Interviewer: How does a nanobody grip a surface where greasy side chains lie among charged ones, so that covering one kind means accommodating the other? That is the problem posed by this site on the DUF1425 domain of a putative periplasmic lipoprotein from Campylobacter.

The target sequence is: MKKLAMFLICAMLFGCAGNSDIVLGDNGYNSNLVSLEAIDRDIVQGINHRFNDLGLLEFQVILKSNSEMDVAYKVIWLDESGFELRNSIDESYKVLRLNANRQISINKLAQDKRAKSFKIYLTTKGL

The starting nanobody is: QVQLQESGGGLVQAGGSLRLSCAASRSLSGFESANWYRQPPGMQRELVATITSRGSAFYADSVKGRFTISRDRARNTVYLQMNSLKPEDTGVYYCNAHTDDPSSDGEEQYWGQGTQVTVSS

A model of the two together, with the target as the first chain:
Amino acid sequence: MKKLAMFLICAMLFGCAGNSDIVLGDNGYNSNLVSLEAIDRDIVQGINHRFNDLGLLEFQVILKSNSEMDVAYKVIWLDESGFELRNSIDESYKVLRLNANRQISINKLAQDKRAKSFKIYLTTKGL
Amino acid sequence: QVQLQESGGGLVQAGGSLRLSCAASRSLSGFESANWYRQPPGMQRELVATITSRGSAFYADSVKGRFTISRDRARNTVYLQMNSLKPEDTGVYYCNAHTDDPSSDGEEQYWGQGTQVTVSS
């Protein structure tokens, strides 16, 4: 009952007049894939992911801020059972400069085929 | 800005070998991946091989076992060794790289201008 009502609410929120793949992402935020700390949710415009033609998982997070700011991010890759795959490069925070009202994307590619999902962490803390 | 320059293409008989090179104007150590695409005559560009930042290589099924992607970090160069070439491998081969550090301009991938490979029967 509650899960069904949640689906209906999402459909109504988008006005569902047209078919739209990514608009169902609701300003791009997806708490299963993106964790935000001290960042306005509206900064995340979208997230796309697929397995590419060689069978590797890739994803794109689209960001846009109304003001100039720095954002730190890290990526955790997950296997098919949801366990973290070690990636010392991606699991370390990197800092990205967002220019006011300019769209930018973070694009990531899995290092092996065991990666079946991911989570990206975005924060302004400690900046 | 990164500039990529392909070389090593040419005409070769079926069963022959070619080695393509892709020289980068700066270090590839910050790249998420380096890739080779090809565009056969009258067809769309297709991904052929990927080498990841950790050095793992992946291939399209049509070239697996015949092609080898590799990287020389000291020379900032990515290679594609193509063995047992077939007429179906004919096309323009493009080098591509993805950065893991998107610039303020939004640039996260770069393309070479391509090198022609022609495999005669």
């Amino acid at each position: 009952m509650k899960k069904l009502a949640m689906f209906l609410i999402c459909a109504m929120l988008f006005g569902c007049a047209g078919n739209s793949d990514i608009v169902l992402g609701d300003n791009g935020y997806n708490s299963n894939l993106v964790s935000l700390e001290a960042i306005d949710r509206d900064i995340v415009q979208g997230i796309n992911h697929r397995f590419n033609d060689l069978g590797l998982l890739e994803f794109q997070v689209i960001l846009k801020s109304n003001s100039e700011m720095d954002v730190a991010y890290k990526v955790i890759w997950l296997d098919e059972s949801g366990f973290e795959l070690r990636n010392s490069i991606d699991e370390s925070y990197k800092v990205l400069r967002l220019n006011a009202n300019r769209q930018i994307s973070i694009n990531k590619l899995a290092q092996d085929k065991r990666a079946k999902s991911f989570k990206i962490y975005l924060t302004t803390k400690g900046l | 800005q990164v500039q990529l320059q392909e070389s090593g293409g040419g005409l070769v008989q079926a069963g022959g070998s070619l080695r393509l090179s892709c020289a980068a104007s700066r270090s590839l150590s910050g790249f998420e991946s380096a890739n080779w695409y090809r565009q056969p005559p009258g067809m769309q560009r297709e991904l052929v091989a990927t080498i990841t930042s950790r050095g793992s290589a992946f291939y399209a099924d049509s070239v697996k076992g015949r092609f080898t992607i590799s990287r020389d970090r000291a020379r900032n160069t990515v290679y594609l060794q193509m063995n047992s070439l077939k007429p179906e491998d004919t096309g323009v081969y493009y080098c591509n790289a993805h950065t893991d550090d998107p610039s303020s301009d939004g640039e996260e991938q770069y393309w070479g201008q391509g090198t022609q490979v022609t495999v005669s029967s």

Designer: Every structure and binding change here comes from a computational prediction, and none from an experiment. Residues are numbered sequentially along each chain, with no antibody numbering scheme. Each step mutates the reference, meaning the best design so far.

Interviewer: What happens with Y59L in CDR2 and D100N in CDR3?

Designer: The pair makes a poorer predicted binder, so the starting design remains the reference. Binder Y59 only grazes target L54, and binder D100 lies at the fringe of target Y73, K94 and K108. The mutant has no reliable pose to inspect. Removing a negative charge near those lysines may cost some attraction, but the tyrosine could also matter to the nanobody's own structure.

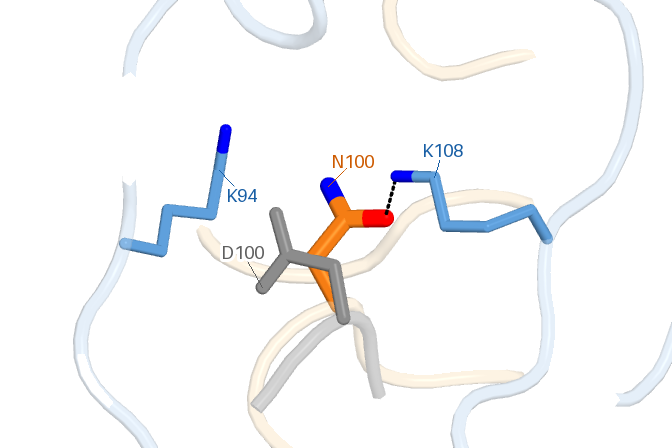
D100N is shown with target K94 and K108, with the old side chain in gray, the new one in orange and target residues in blue. Each close-up shows one of several predicted models, with close polar atoms joined by dashes; the text goes by what most predictions agree on, which may be fewer bonds.

Interviewer: What about E32Y in CDR1 with G106W in CDR3?

Designer: The predicted effect is strongly negative, and both are dropped. Binder E32 rests against target K108 and L109, forming a salt bridge with the lysine and a hydrogen bond to the leucine's backbone. Binder G106 has no lasting contact. Losing the salt bridge is a plausible cause, though replacing glycine with tryptophan could also distort CDR3. The mutant cannot be placed with confidence.

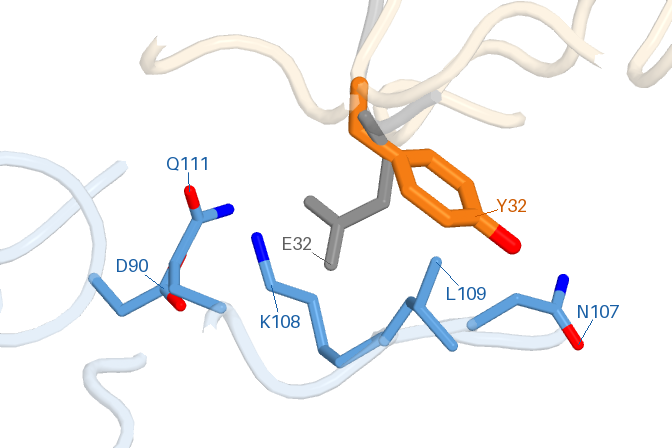
E32Y is shown with target D90, N107, K108, L109 and Q111.

Interviewer: And F58K, in CDR2?

Designer: It is predicted to be severely damaging, and F58 stays. The ring lies against target L54, L56 and K113. The mutant's pose is uncertain, but I infer that a positive charge is badly suited to a spot between leucines and another lysine.

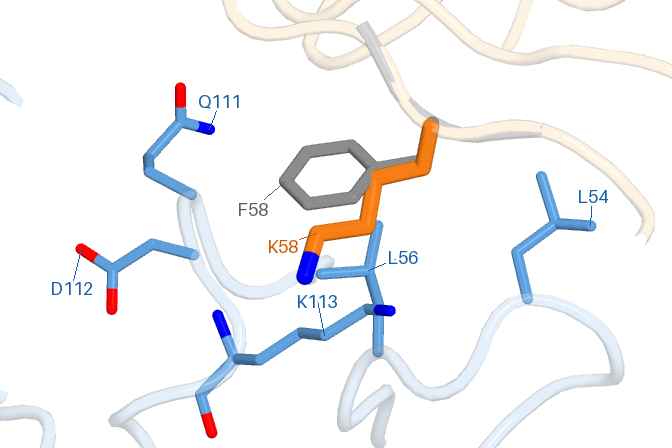
F58K, laid onto the earlier design's pose, is shown with target L54, L56, Q111, D112 and K113.

Interviewer: How does S103N in CDR3 fare?

Designer: It is predicted to be tolerated, with no real gain, so the reference stands. The serine just brushes target I104, whereas the asparagine hydrogen bonds to the backbone of target R97. Binder R54 also gains a bond to the backbone of target R86. Exposed polar groups already bond to water, which may be why these additions bring so little.

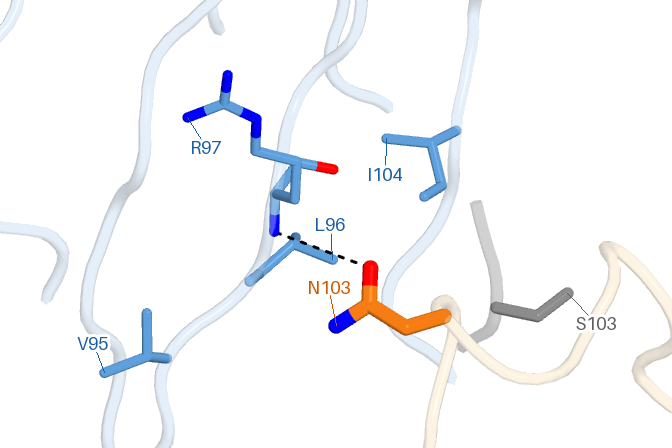
S103N is shown with target V95, L96, R97 and I104.

Interviewer: And S104W, next door?

Designer: Predicted binding is about the same, and the mutation is not kept. The serine is in marginal contact with target R102, and the tryptophan finds no stable partner. Elsewhere, the backbone of binder S53 gains a hydrogen bond to target Q111, but binder P102 loses its packing against target I104, and binder D100 comes near the similarly charged target D90. These shifts may cancel out.

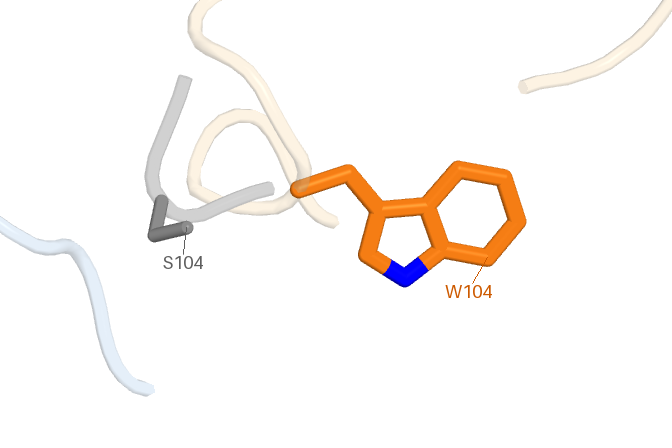
S104W is shown with the old binder laid onto the new pose and no target residue close enough to draw.

Interviewer: What if S103T and S104Y come together?

Designer: That gives a better predicted binder, which becomes the reference. Where the serines hardly reached the target, T103 now hydrogen bonds with target S105, including a backbone-to-backbone bond of the kind that joins neighboring strands. Y104 bonds to the backbones of target R97 and N99 and lies across target N99, R102, Q103 and I104.

Binder P102 also gains packing against target Y73 and I106, and the binder's S53 backbone bonds to target Q111. Threonine favors an extended backbone, so it may help align CDR3 with the target's strand, but this step cannot divide the credit between the mutations.

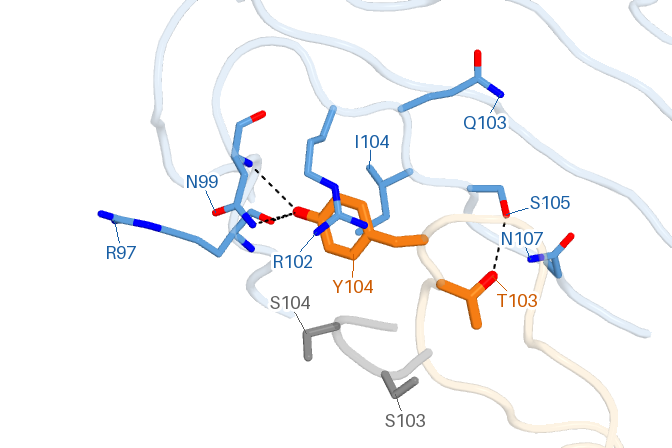
S103T and S104Y, with the old binder laid onto the new pose, are shown with target R97, N99, R102, Q103, I104, S105 and N107.

Interviewer: What does P102A do in that loop?

Designer: The predicted effect is neutral, and proline stays. It sits against a hydrophobic cluster of target Y73, L96, I104 and I106, of which alanine reaches only I104. The backbone bond from binder S53 to target Q111 also goes. However, binder D105 gains a backbone-to-backbone bond with target Q103, which may compensate.

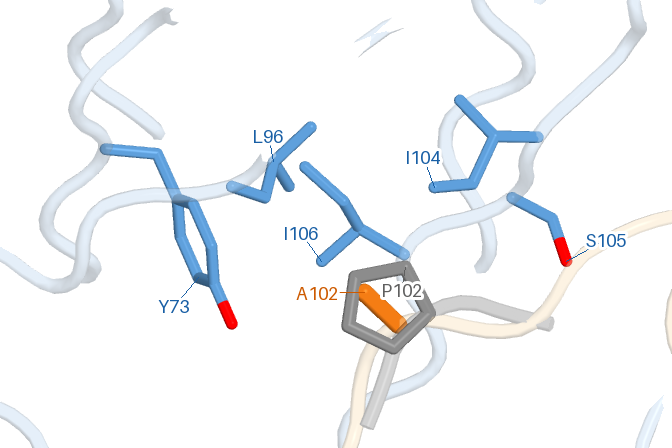
P102A, with the old binder laid onto the new pose, is shown with target Y73, L96, I104, S105 and I106.

Interviewer: And H98R, near the start of CDR3?

Designer: It is computed to be favorable and joins the reference. The histidine has no consistent contact, while the arginine forms a salt bridge with target E58 and leans against target L109. This is a single mutation, so the gain belongs to it. Arginine's length and dependable positive charge probably let it use an acid that the shorter, mostly neutral histidine leaves alone.

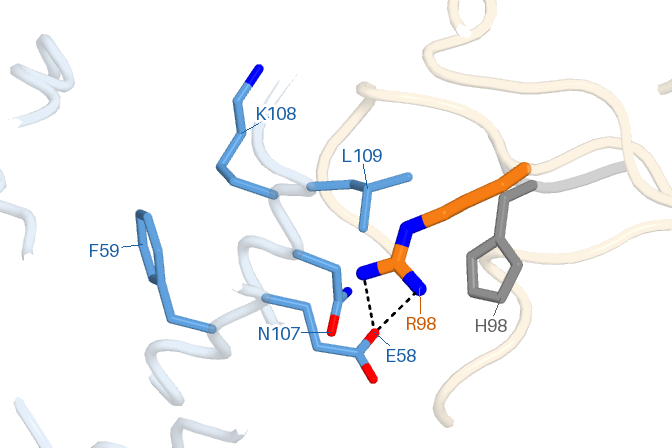
H98R is shown with target E58, F59, N107, K108 and L109.

Interviewer: How does P102A behave with that arginine present?

Designer: Again it is predicted to be tolerated without advantage, and the reference keeps P102. This time alanine holds on to target L96, I104 and I106, losing only Y73. A small nonpolar side chain seems sufficient here, with or without proline's rigidity.

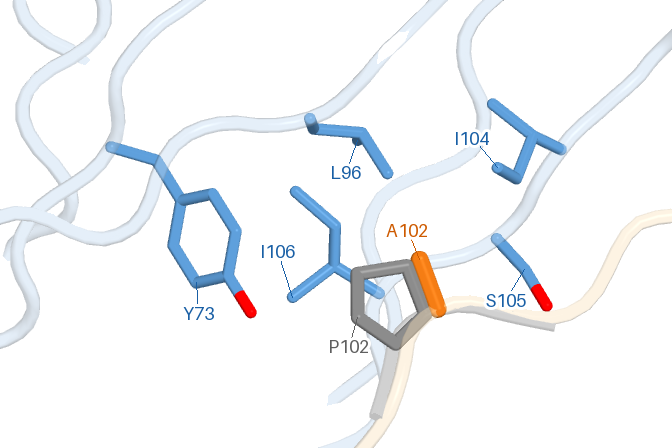
P102A is shown with target Y73, L96, I104, S105 and I106.

Interviewer: What about Y104M?

Designer: Computed binding is essentially unchanged, so tyrosine remains. In the current reference it hydrogen bonds to target N99 and the backbone of R97, and rests on target N99, R102 and I104. Methionine only skims target R102, Q103 and I104. The contacts would suggest a loss, so they don't explain this result. It hints that the earlier gain depends more on T103, although threonine is not tested alone.

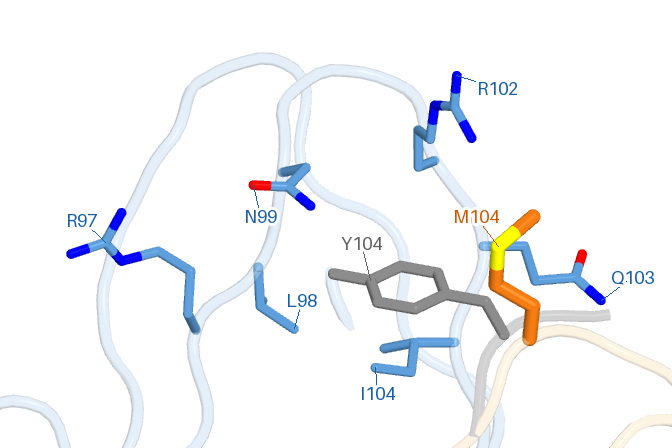
Y104M is shown with target R97, L98, N99, R102, Q103 and I104.

Interviewer: What comes of E32D in CDR1 with T52E in CDR2?

Designer: A much poorer predicted binder, and neither mutation is kept. Binder E32 has its contacts with target K108 and L109, plus a bond from its own backbone to target Q111, and binder T52 sits against that same glutamine. No trustworthy pose emerges for the mutant. Aspartate keeps the charge but may be too short for those contacts, while glutamate at 52 may crowd Q111. Either or both could be responsible.

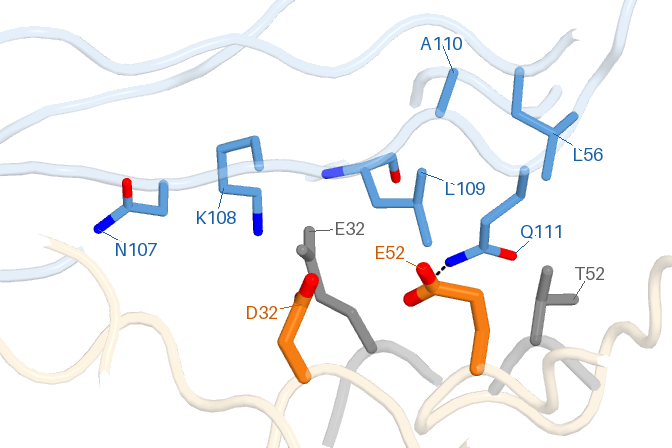
E32D and T52E are shown with target L56, N107, K108, L109, A110 and Q111.

Interviewer: And R54D in CDR2 together with R98Q?

Designer: That combination is computed to be unfavorable, so both arginines stay. Binder R54 forms a salt bridge with target D112, although it is also near the positive target R114. Aspartate keeps the packing and backbone bond with target Q111 and avoids that repulsion, but loses the bridge. Glutamine at 98 gives up target E58 and L109 for a faint contact with N107. The lost salt bridges are the likely cost, consistent with H98R, but the share due to position 54 is unknown.

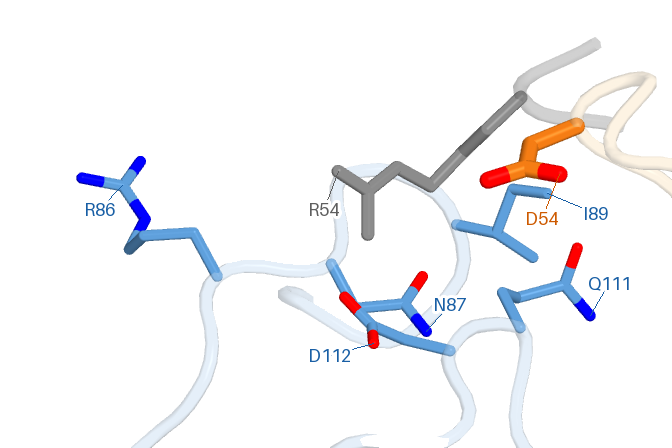
R54D is shown with target R86, N87, I89, Q111 and D112.

Interviewer: How about S56T, also in CDR2?

Designer: It makes no appreciable predicted difference, and serine stays. Both residues sit at the edge of contact with target Q111, so the extra methyl group apparently finds little to do.

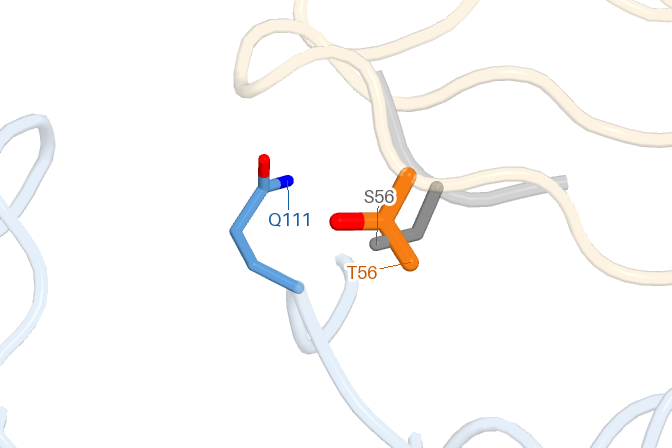
S56T is shown with target Q111.

Interviewer: What does F58Y do?

Designer: It is predicted to be advantageous and is carried forward. Tyrosine preserves the ring's packing against target L54, L56, D112 and K113, and adds a hydrogen bond to the K113 backbone. That bond may explain the gain, though other hydrogen bonds shift too. Binder T52 and R98 gain bonds to the backbones of target Q111 and K108, respectively. Binder S53 and R54 each lose one to target Q111, and binder Y104 loses its bond to target R97.

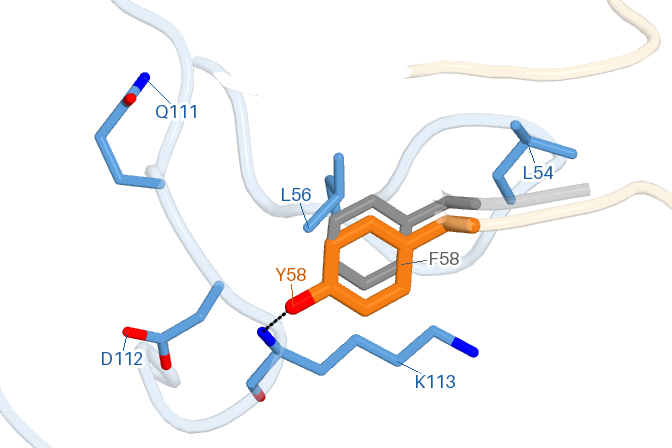
F58Y is shown with target L54, L56, Q111, D112 and K113.

Interviewer: And Y58N combined with Y104E?

Designer: The predicted effect is positive, and both enter the reference. At 104, tyrosine's bond to target N99 and packing against I104 give way to a salt bridge with target R102, which the glutamate also lies against. At 58, asparagine still meets target L54 and L56 but lets go of D112 and K113.

Nearby, binder T50 now rests on target L56, binder S56 on target D112, and binder R54 recovers its backbone bond to target Q111. Binder R98 loses its bond to target K108 and its packing on L109. The new charge pair may drive the gain, or the smaller residue at 58 may let CDR2 settle closer. Neither mutation is isolated.

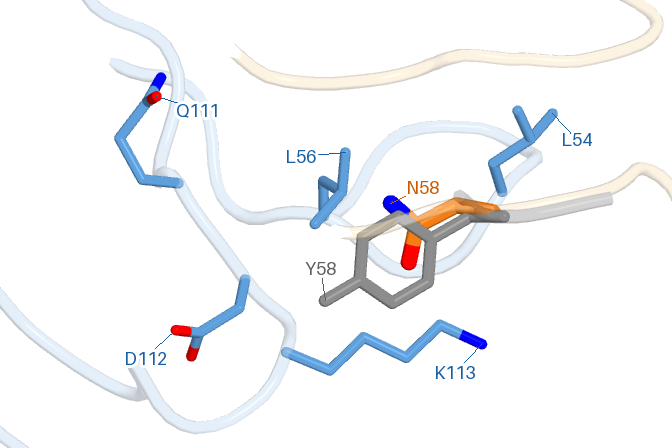
Y58N is shown with target L54, L56, Q111, D112 and K113.

Interviewer: Which design comes out best overall?

Designer: The one carrying F58N, H98R, S103T and S104E relative to the start. It is a far better predicted binder than the starting nanobody, and its interface is modelled with confidence.

Its sequence is: QVQLQESGGGLVQAGGSLRLSCAASRSLSGFESANWYRQPPGMQRELVATITSRGSANYADSVKGRFTISRDRARNTVYLQMNSLKPEDTGVYYCNARTDDPTEDGEEQYWGQGTQVTVSS

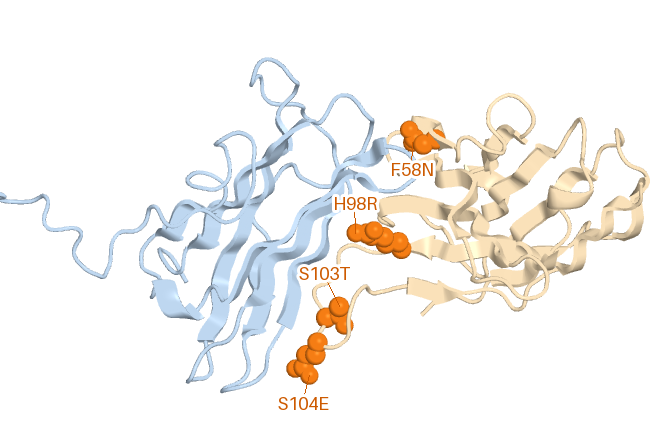
The whole final complex is shown with the target in pale blue, the binder in pale orange and the side chains that differ from the start as orange spheres.

Interviewer: So what does this target want from a binder?

Designer: The predictions favor matched charges around modest hydrophobic contacts. The clearest case is arginine at binder position 98, facing target E58. In the final model, binder E32 pairs with target K108, binder D100 with target K94 and K108, and binder R54 with target D112. Glutamate at 104 suits target R102, though that position accepts varied side chains.

In CDR3, they favor proline or alanine at 102 against the target's hydrophobic cluster, beside a threonine at 103 whose backbone pairs with target S105. In CDR2, binder residues 52 to 54 hold target Q111, and position 58 does best with an uncharged side chain over target L54 and L56: tyrosine, or asparagine when accompanied by E104.

They argue against lysine at 58 and, less specifically because those mutations come in pairs, against disturbing binder E32, T52 or D100, or removing the arginines at 54 and 98 together. Bulk that finds no partner, such as tryptophan at 104, brings no predicted benefit.